A lone histidine sits on a strand of the bacterial ribosomal subunit interface protein, in a site otherwise made of arginines, glutamates, valines and a proline. This protein is the target, and the binder is a nanobody of 118 residues. None of these designs has been made or tested, so their structures and binding outcomes are all computed.

Target sequence: MHIEVSTDNTIQGAEDVRRTVTEVLESKLAPLASRITRIEAHISDENADKGGAADKRCVLEARVRGREPVVVRHNDETVRSAIIEAGNKLRAALDREIGKLDDRN

Starting nanobody: QVQLVESGGGLVQPGGSLRLSCAASGFTNSDYAMTWVRQAPGKGPEWIAVIVDFTPLDRTDSTKGRFTISRDNAKNTLYLQMTSLKPEDTALYYCAKYNYGGQSIDYRGPGTQVTVSS

Structure prediction before any mutation:
Amino acid sequence: MHIEVSTDNTIQGAEDVRRTVTEVLESKLAPLASRITRIEAHISDENADKGGAADKRCVLEARVRGREPVVVRHNDETVRSAIIEAGNKLRAALDREIGKLDDRN
Amino acid sequence: QVQLVESGGGLVQPGGSLRLSCAASGFTNSDYAMTWVRQAPGKGPEWIAVIVDFTPLDRTDSTKGRFTISRDNAKNTLYLQMTSLKPEDTALYYCAKYNYGGQSIDYRGPGTQVTVSS
């Protein structure tokens, strides 16, 4: 499972963010790793609206063998929380979509 | 009624640039993840880039830094900016809309042909 991580220029500590994303996703997605060819993650600070309560956003795209990619996003107050909750959403979506593929046969 | 209509394709020389447009109607494109997909004859679909809100995820090995996805919400239009075009970029390019939540594509356009040739 290949994981690519990017950040916008407002996010500090890009290497620490890459490490956090990789660790969280490898842990949460381990049971599905053979079905996932690639994950792209983008972390950003959505401060544009000034004073928004949930300002950090994690967008995940998972490329799954045999179908179009699955995309999720989550906004949270911290980078770590945004990553963790986006990872939870991704795992849940993949469990459903991979389950559909397996049940068709 | 959801409709997606692509434009901006055509014949271009290697090294050239094109900007593809995808006009959306019947829905607000910024509420959904949107993607560009290309299909060359005899090949499977290639997922080039996706945009979620204003966040592009547009890194594929084959287009590596040459293609950029964006959108203009005032015009309800999705774009693909293509640069340094190569003959292997020759394909039908279409935009597609994800369902709410991003699990699957529910609508696509008919596509616009891009041909890169001397």

Residues are numbered sequentially along each chain, not by an antibody scheme. Each round makes one substitution in the best design so far and is compared with that design.

## Round 1: position 52

Valine 52 to isoleucine enlarges a residue in the binder's CDR2 that rests against the target's Val59 and Arg73. The short version: likely far worse binding. The variant has no reliable placement on the target, and Val52 stays. Isoleucine adds only one carbon, which suggests that there is little spare room here.

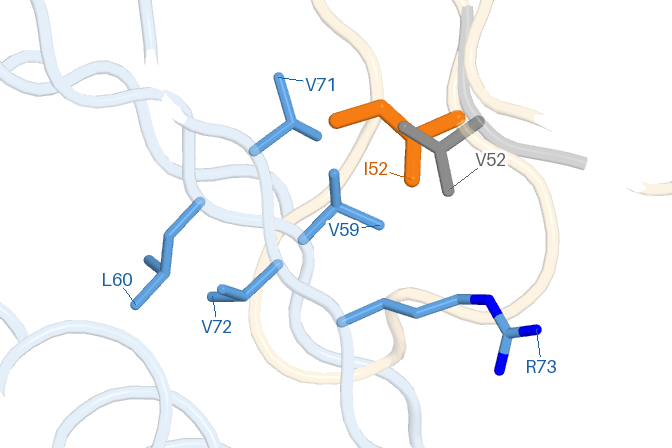
Valine 52 (gray) to isoleucine (orange), overlaid on the earlier pose, with target residues including Val59, Val71 and Arg73 in blue. Dashes in these pictures mark polar contacts in a single prediction; the text goes by what most predictions agree on, which may be fewer bonds.

## Round 2: position 103

Glutamine 103 to serine shortens a CDR3 residue that lies against target Glu97 and hydrogen bonds through its backbone to target Arg67. The variant is predicted to be a better binder than the best design so far. Serine keeps both contacts and adds a hydrogen bond to Glu97. Its short side chain probably presents a donor to the carboxylate with less flexibility to lose. Ser103 is carried forward.

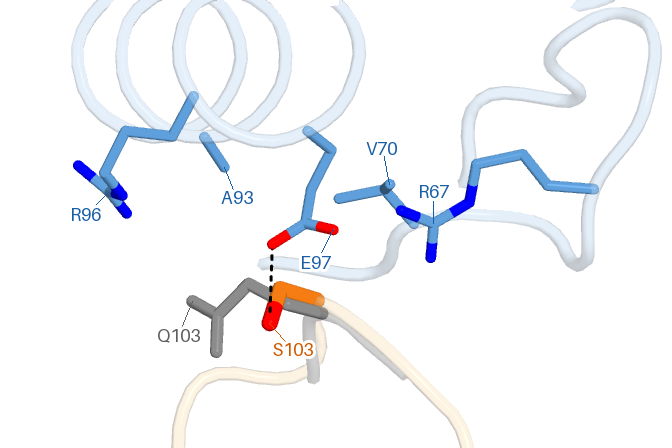
Glutamine 103 to serine, with target Arg67, Val70 and Glu97.

## Round 3: position 57

Leucine 57 to phenylalanine puts a ring in CDR2, where leucine only grazes the target's Glu40, His42, Val59 and Glu61. Predicted recognition of the target is about equal to that of the best design so far.

The ring settles against those same residues, and the backbone of binder Asp31 gains a hydrogen bond to target Arg73. However, binder Arg59 now presses against target Arg63, and repulsion between them may cancel the gains. The substitution is not adopted in this round.

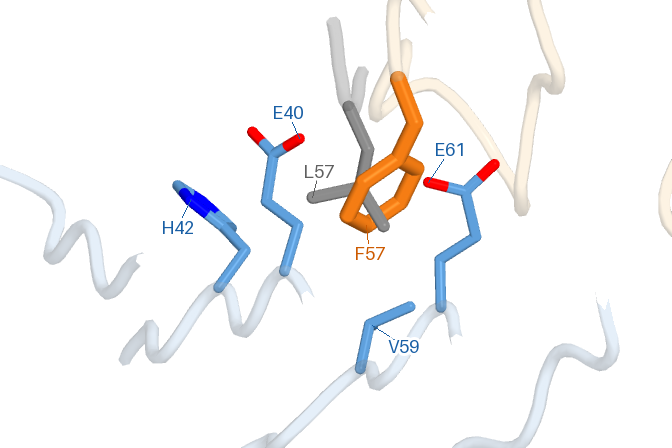
Leucine 57 to phenylalanine, with target Glu40, His42, Val59 and Glu61.

## Round 4: position 105

Isoleucine 105 to arginine adds a positive charge to CDR3. The isoleucine leans on target Glu68 and hydrogen bonds to it through the binder's backbone. Under this substitution, modelled binding is far worse, and no dependable complex emerges. Although arginine can pair with glutamate, this spot seems to need compact nonpolar contact more than an opposite charge. Ile105 stays.

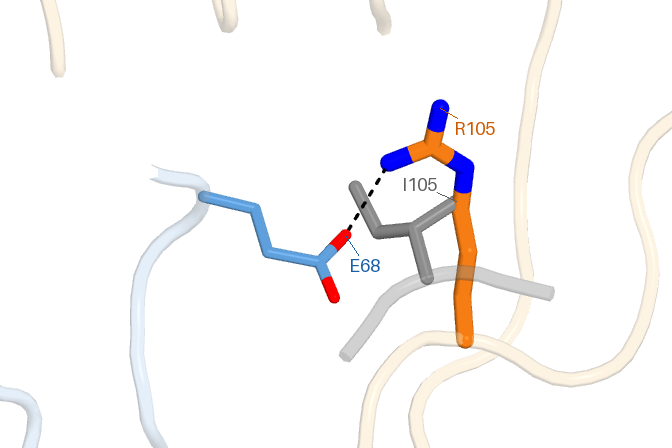
Isoleucine 105 to arginine, beside target Glu68.

## Round 5: position 98

Tyrosine 98 to aspartate replaces a CDR3 side chain that covers target Pro69 and Val71 and hydrogen bonds to the Pro69 backbone. Afterward, the binder is expected to hold the target more loosely than the best design so far does.

Aspartate lands near the like charge of target Glu68, and the binder shifts. Its Gly102 loses a backbone bond to target Val71, while its Ser103 trades hydrogen bonds with target Arg67 and Glu97 for one with Glu68. New contacts, from binder Leu57 to target His42 and binder Tyr100 to target Val71, apparently do not compensate. Losing the tyrosine's contacts probably starts the trouble, with repulsion adding to it. Tyr98 stays.

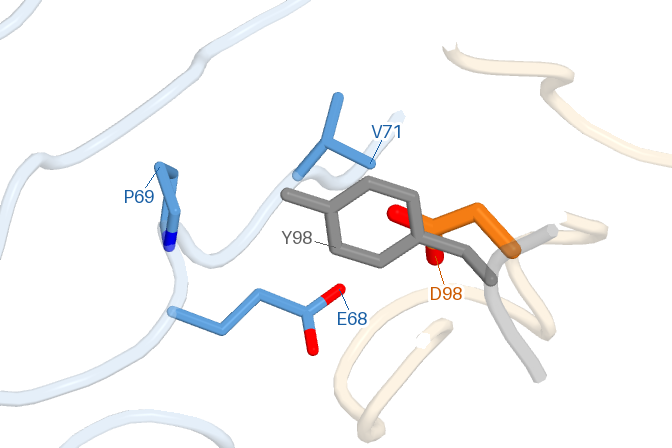
Tyrosine 98 to aspartate, with target Glu68, Pro69 and Val71.

## Round 6: position 57

Leucine 57 to glutamine places a polar amide where the binder lightly brushes target Glu40, His42, Val59 and Glu61. The upshot is that the variant is predicted to bind far worse, with no trustworthy bound arrangement, so it is dropped. Despite its charges, this patch may favor a nonpolar partner for Val59 and the carbon stems of the glutamates.

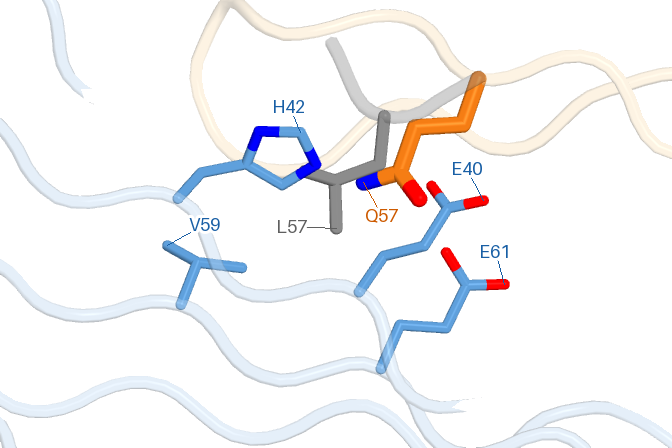
Leucine 57 to glutamine, with target Glu40, His42, Val59 and Glu61.

## Round 7: position 98

Tyrosine 98 to leucine keeps a hydrophobic side chain where the binder meets target Pro69 and Val71, without the hydroxyl that bonds to the Pro69 backbone. In short, binding is likely far worse. The variant cannot be placed with confidence and is set aside. Taken with the aspartate result, this suggests that tyrosine's flat ring, its hydroxyl or both are needed.

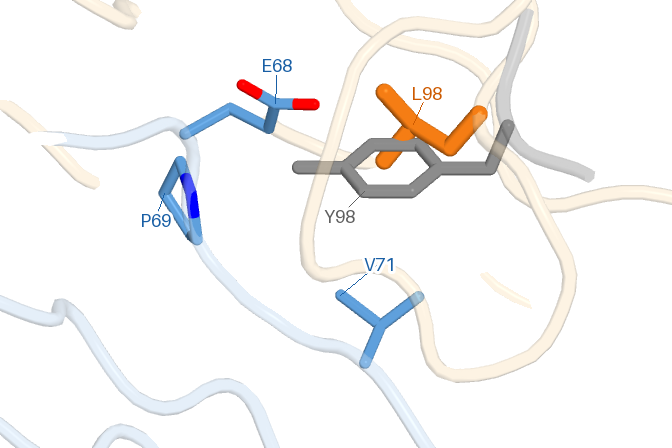
Tyrosine 98 to leucine, overlaid on the earlier pose, with target Glu68, Pro69 and Val71.

## Round 8: position 102

Glycine 102 to arginine adds a long side chain to a CDR3 residue whose backbone hydrogen bonds to the backbone of target Val71. The variant is modelled as a far worse binder than the best design so far, and its position on the target is uncertain. Backbone pairing brings two chains close together, plausibly too close to admit arginine. Gly102 stays.

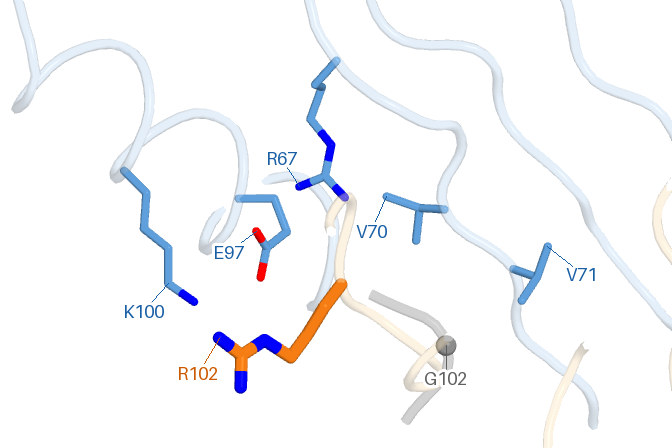
Glycine 102 to arginine, overlaid on the earlier pose, with target Arg67, Val70, Val71 and Glu97.

## Round 9: position 58

Aspartate 58 to tyrosine swaps a small acid for a large ring at a CDR2 position that only skims target Glu40. Predicted recognition is poorer than in the best design so far.

Tyrosine makes no more contact with Glu40 than aspartate does, so the effect is probably indirect. Binder Leu57 gains contact with target His42, but binder Arg59 comes up against target Arg63, the same pairing of like charges seen in round 3. Asp58 stays.

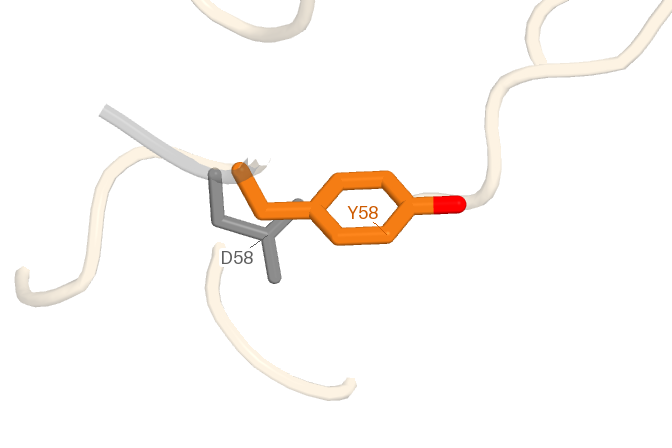
Aspartate 58 to tyrosine, with no target residue near enough to be drawn.

## Round 10: position 104

Serine 104 to aspartate brings a negative charge to a CDR3 position in slight contact with target Arg67 and Glu68. With this substitution, computed binding is far worse, and no convincing complex forms. Repulsion from Glu68 or a change in the loop's shape could be responsible, but serine's faint contacts do not settle the matter. Ser104 stays.

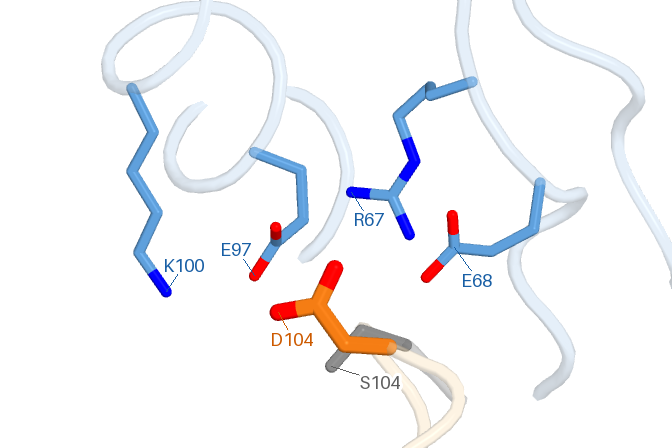
Serine 104 to aspartate, overlaid on the earlier pose, with target Arg67, Glu68, Glu97 and Lys100.

## Round 11: position 55

Threonine 55 to valine exchanges a hydroxyl for a methyl group in CDR2, where threonine sits against target His42 and Val59. After the change, the binder is predicted to hold on more tightly than the best design so far does.

Valine keeps the His42 contact but not the one with Val59, and binder Lys64 comes near the like charge of target Arg38. These contacts do not explain the gain. One possibility is that a methyl group costs less to remove from water than a hydroxyl. Val55 is carried forward with Ser103.

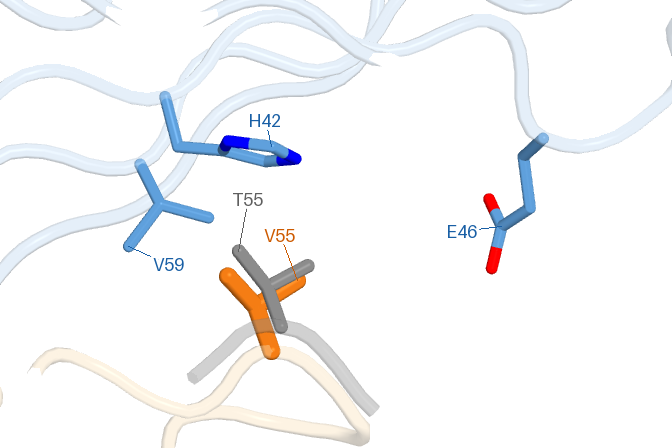
Threonine 55 to valine, with target His42, Glu46 and Val59.

## Round 12: position 102

Glycine 102 to asparagine puts a modest polar side chain where the binder's backbone pairs with that of target Val71. The prediction here is that the variant binds far worse. It finds no well-defined seat on the target and is discarded. Asparagine is neutral and smaller than arginine, so the difficulty may lie in having a side chain at all.

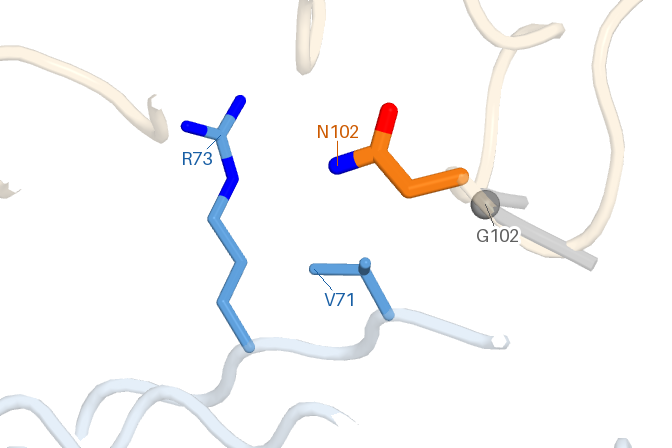
Glycine 102 to asparagine, with target Val71 and Arg73.

## Round 13: position 53

Aspartate 53 to glutamine neutralizes a CDR2 residue that lies against target Arg57 and forms salt bridges with both it and target Arg73. The short version: likely far worse binding.

Glutamine touches both arginines and hydrogen bonds to Arg57, but the salt bridges are gone. Binder Lys64 is no longer close to target Arg38, which seems little compensation. Since contact survives, the negative charge is probably what these arginines require. Asp53 stays.

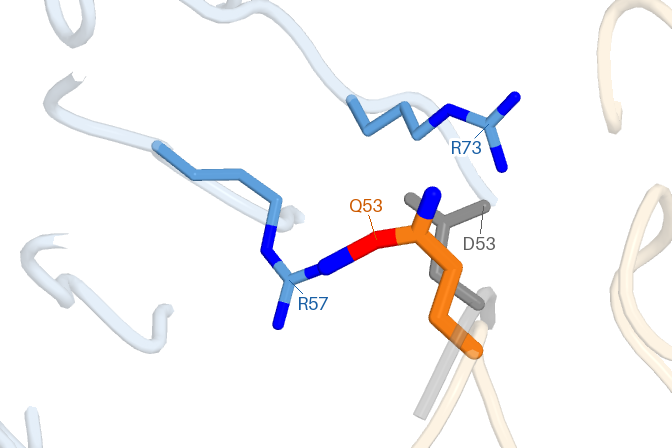
Aspartate 53 to glutamine, with target Arg57 and Arg73.

## Round 14: position 58

Aspartate 58 to serine removes another CDR2 charge, this one only just within reach of target Glu40. The variant is predicted to be about as good a binder as the best design so far.

Serine hydrogen bonds to target Glu61 and, through its backbone, to Glu40, while binder Asp53 fits less closely against target Arg57. The new bonds may simply replace bonds to water. Position 58 appears to tolerate losing its charge better than gaining tyrosine's bulk. Asp58 stays.

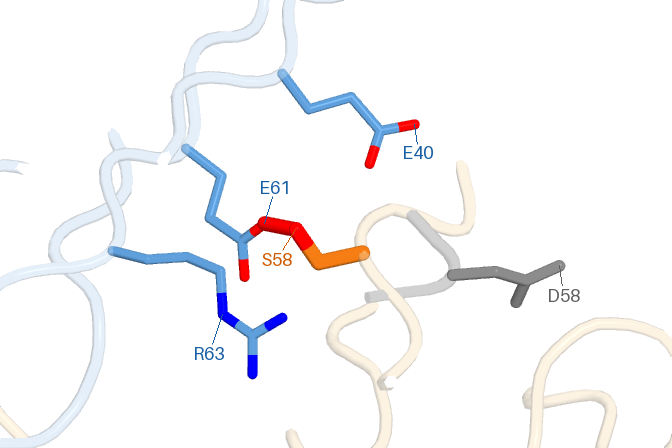
Aspartate 58 to serine, with target Glu40, Glu61 and Arg63.

## Round 15: position 57

Leucine 57 to phenylalanine is now made in a binder carrying Val55, where the leucine rests on target Glu40 and Glu61. Predicted recognition is greatly improved over the best design so far.

The ring keeps both glutamate contacts and reaches target Val59, and framework residue Trp47 of the binder gains a backbone hydrogen bond to target Arg63. Binder Lys64 no longer sits near target Arg38, although binder Asp53 and Tyr98 lose close packing with target Arg57 and Val71, respectively.

Only Val55 distinguishes this variant from that of round 3, so the value of the ring appears to depend on its neighbor. Valine may let it cover Val59 without bringing binder Arg59 against target Arg63. Phe57 is carried forward.

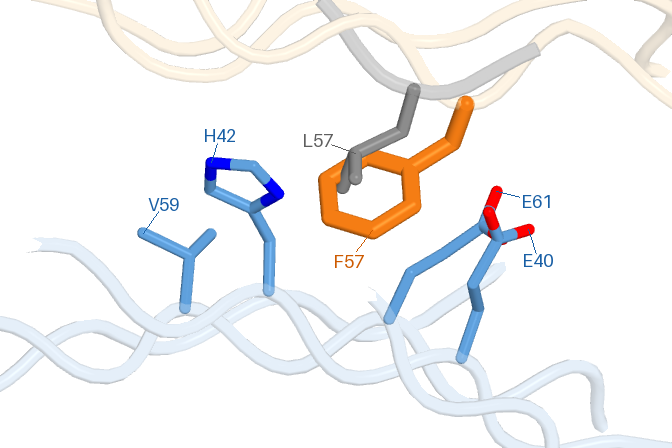
Leucine 57 to phenylalanine, shown with Glu40, His42, Val59 and Glu61 of the target.

## Round 16: position 98

Tyrosine 98 to arginine puts a flexible cation in place of the binder ring that lies on target Pro69 and hydrogen bonds to its backbone. Under this substitution, expected binding is far worse, with no credible docked structure. Arginine can donate hydrogen bonds, but it presumably cannot reproduce the fit of a rigid aromatic ring against proline. Tyr98 stays.

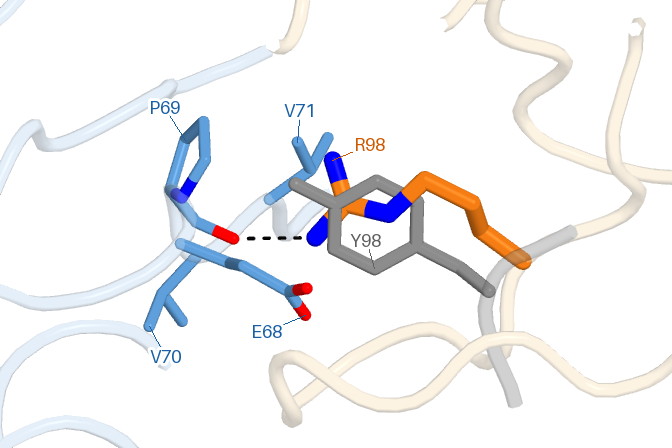
Tyrosine 98 to arginine, with target Glu68, Pro69, Val70 and Val71.

## Round 17: position 31

Aspartate 31 to serine removes a CDR1 charge in glancing contact with target Arg73. Afterward, the binder is predicted to hold on about as tightly as the best design so far does. Serine's contact with Arg73 is just as slight. Unlike binder Asp53, this aspartate has no salt bridge to lose, which probably explains the tolerance. Asp31 stays.

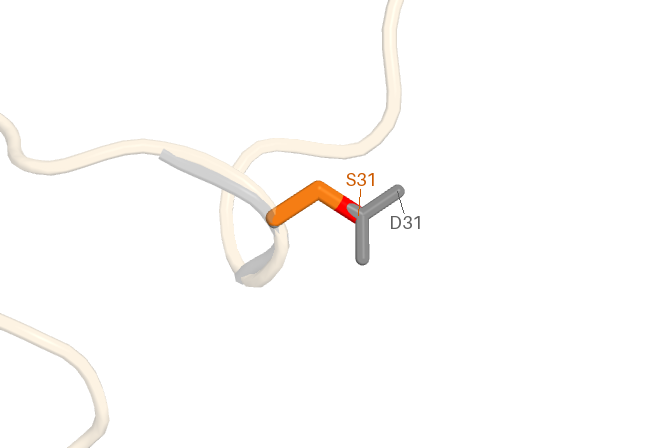
Aspartate 31 to serine, with no target residue close enough to appear.

## Round 18: position 102

Glycine 102 to valine adds a branched, nonpolar side chain at the binder's backbone link to target Val71. The upshot is far worse predicted binding, with no reliable placement, so Gly102 stays. Charged, polar and nonpolar replacements all fare alike, which points to a lack of space or to a backbone shape that only glycine adopts easily.

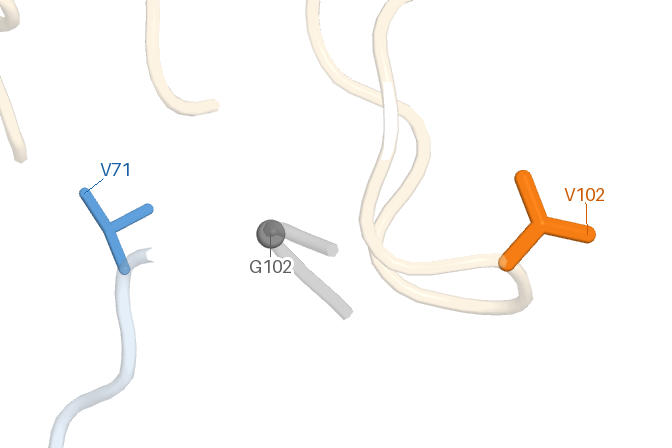
Glycine 102 to valine, overlaid on the earlier pose, with target Val71.

The best design overall combines glutamine 103 to serine, threonine 55 to valine and leucine 57 to phenylalanine. It is predicted to bind far better than the starting nanobody, and its interface is modelled with confidence.

Final nanobody: QVQLVESGGGLVQPGGSLRLSCAASGFTNSDYAMTWVRQAPGKGPEWIAVIVDFVPFDRTDSTKGRFTISRDNAKNTLYLQMTSLKPEDTALYYCAKYNYGGSSIDYRGPGTQVTVSS

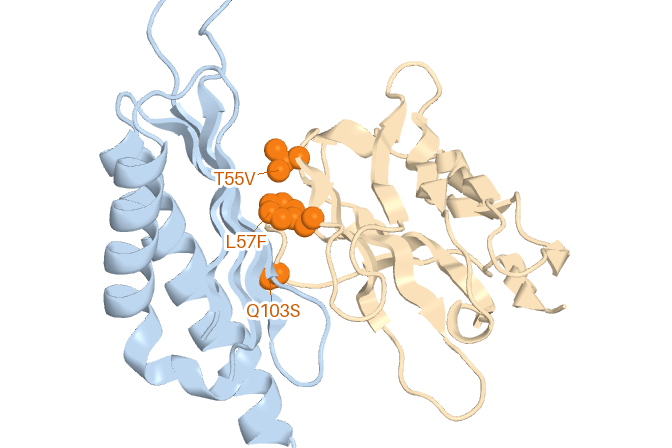
The whole final complex, with the target in pale blue, the binder in pale orange and the side chains that differ from the start as orange spheres.

Against the target's strands, the predictions favor a mostly nonpolar CDR2 with one well-placed acid. Binder Asp53 bridges target Arg57 and Arg73. Binder Val50 meets target Glu61, Val52 meets target Val59 and Val71, and Val55 meets the target's lone histidine, His42. With Val55 present, phenylalanine is favored at position 57, spanning target Glu40, Val59 and Glu61.

Around the target's loop, the predictions favor close fit and backbone hydrogen bonds. The binder does best with tyrosine at 98 against target Pro69, glycine at 102 paired with target Val71, serine at 103 bonded to target Arg67 and Glu97, and isoleucine at 105 against target Glu68. Framework Trp47 lies along the same loop.

The predictions argue against enlarging binder Val52, neutralizing Asp53, replacing Tyr98 or giving position 102 a side chain. They also disfavor glutamine at 57, tyrosine at 58, aspartate at 104 and arginine at 105, while serine at 31 or 58 makes little difference. Although this target surface is rich in charges, every substitution here that introduces a charge is predicted to weaken binding.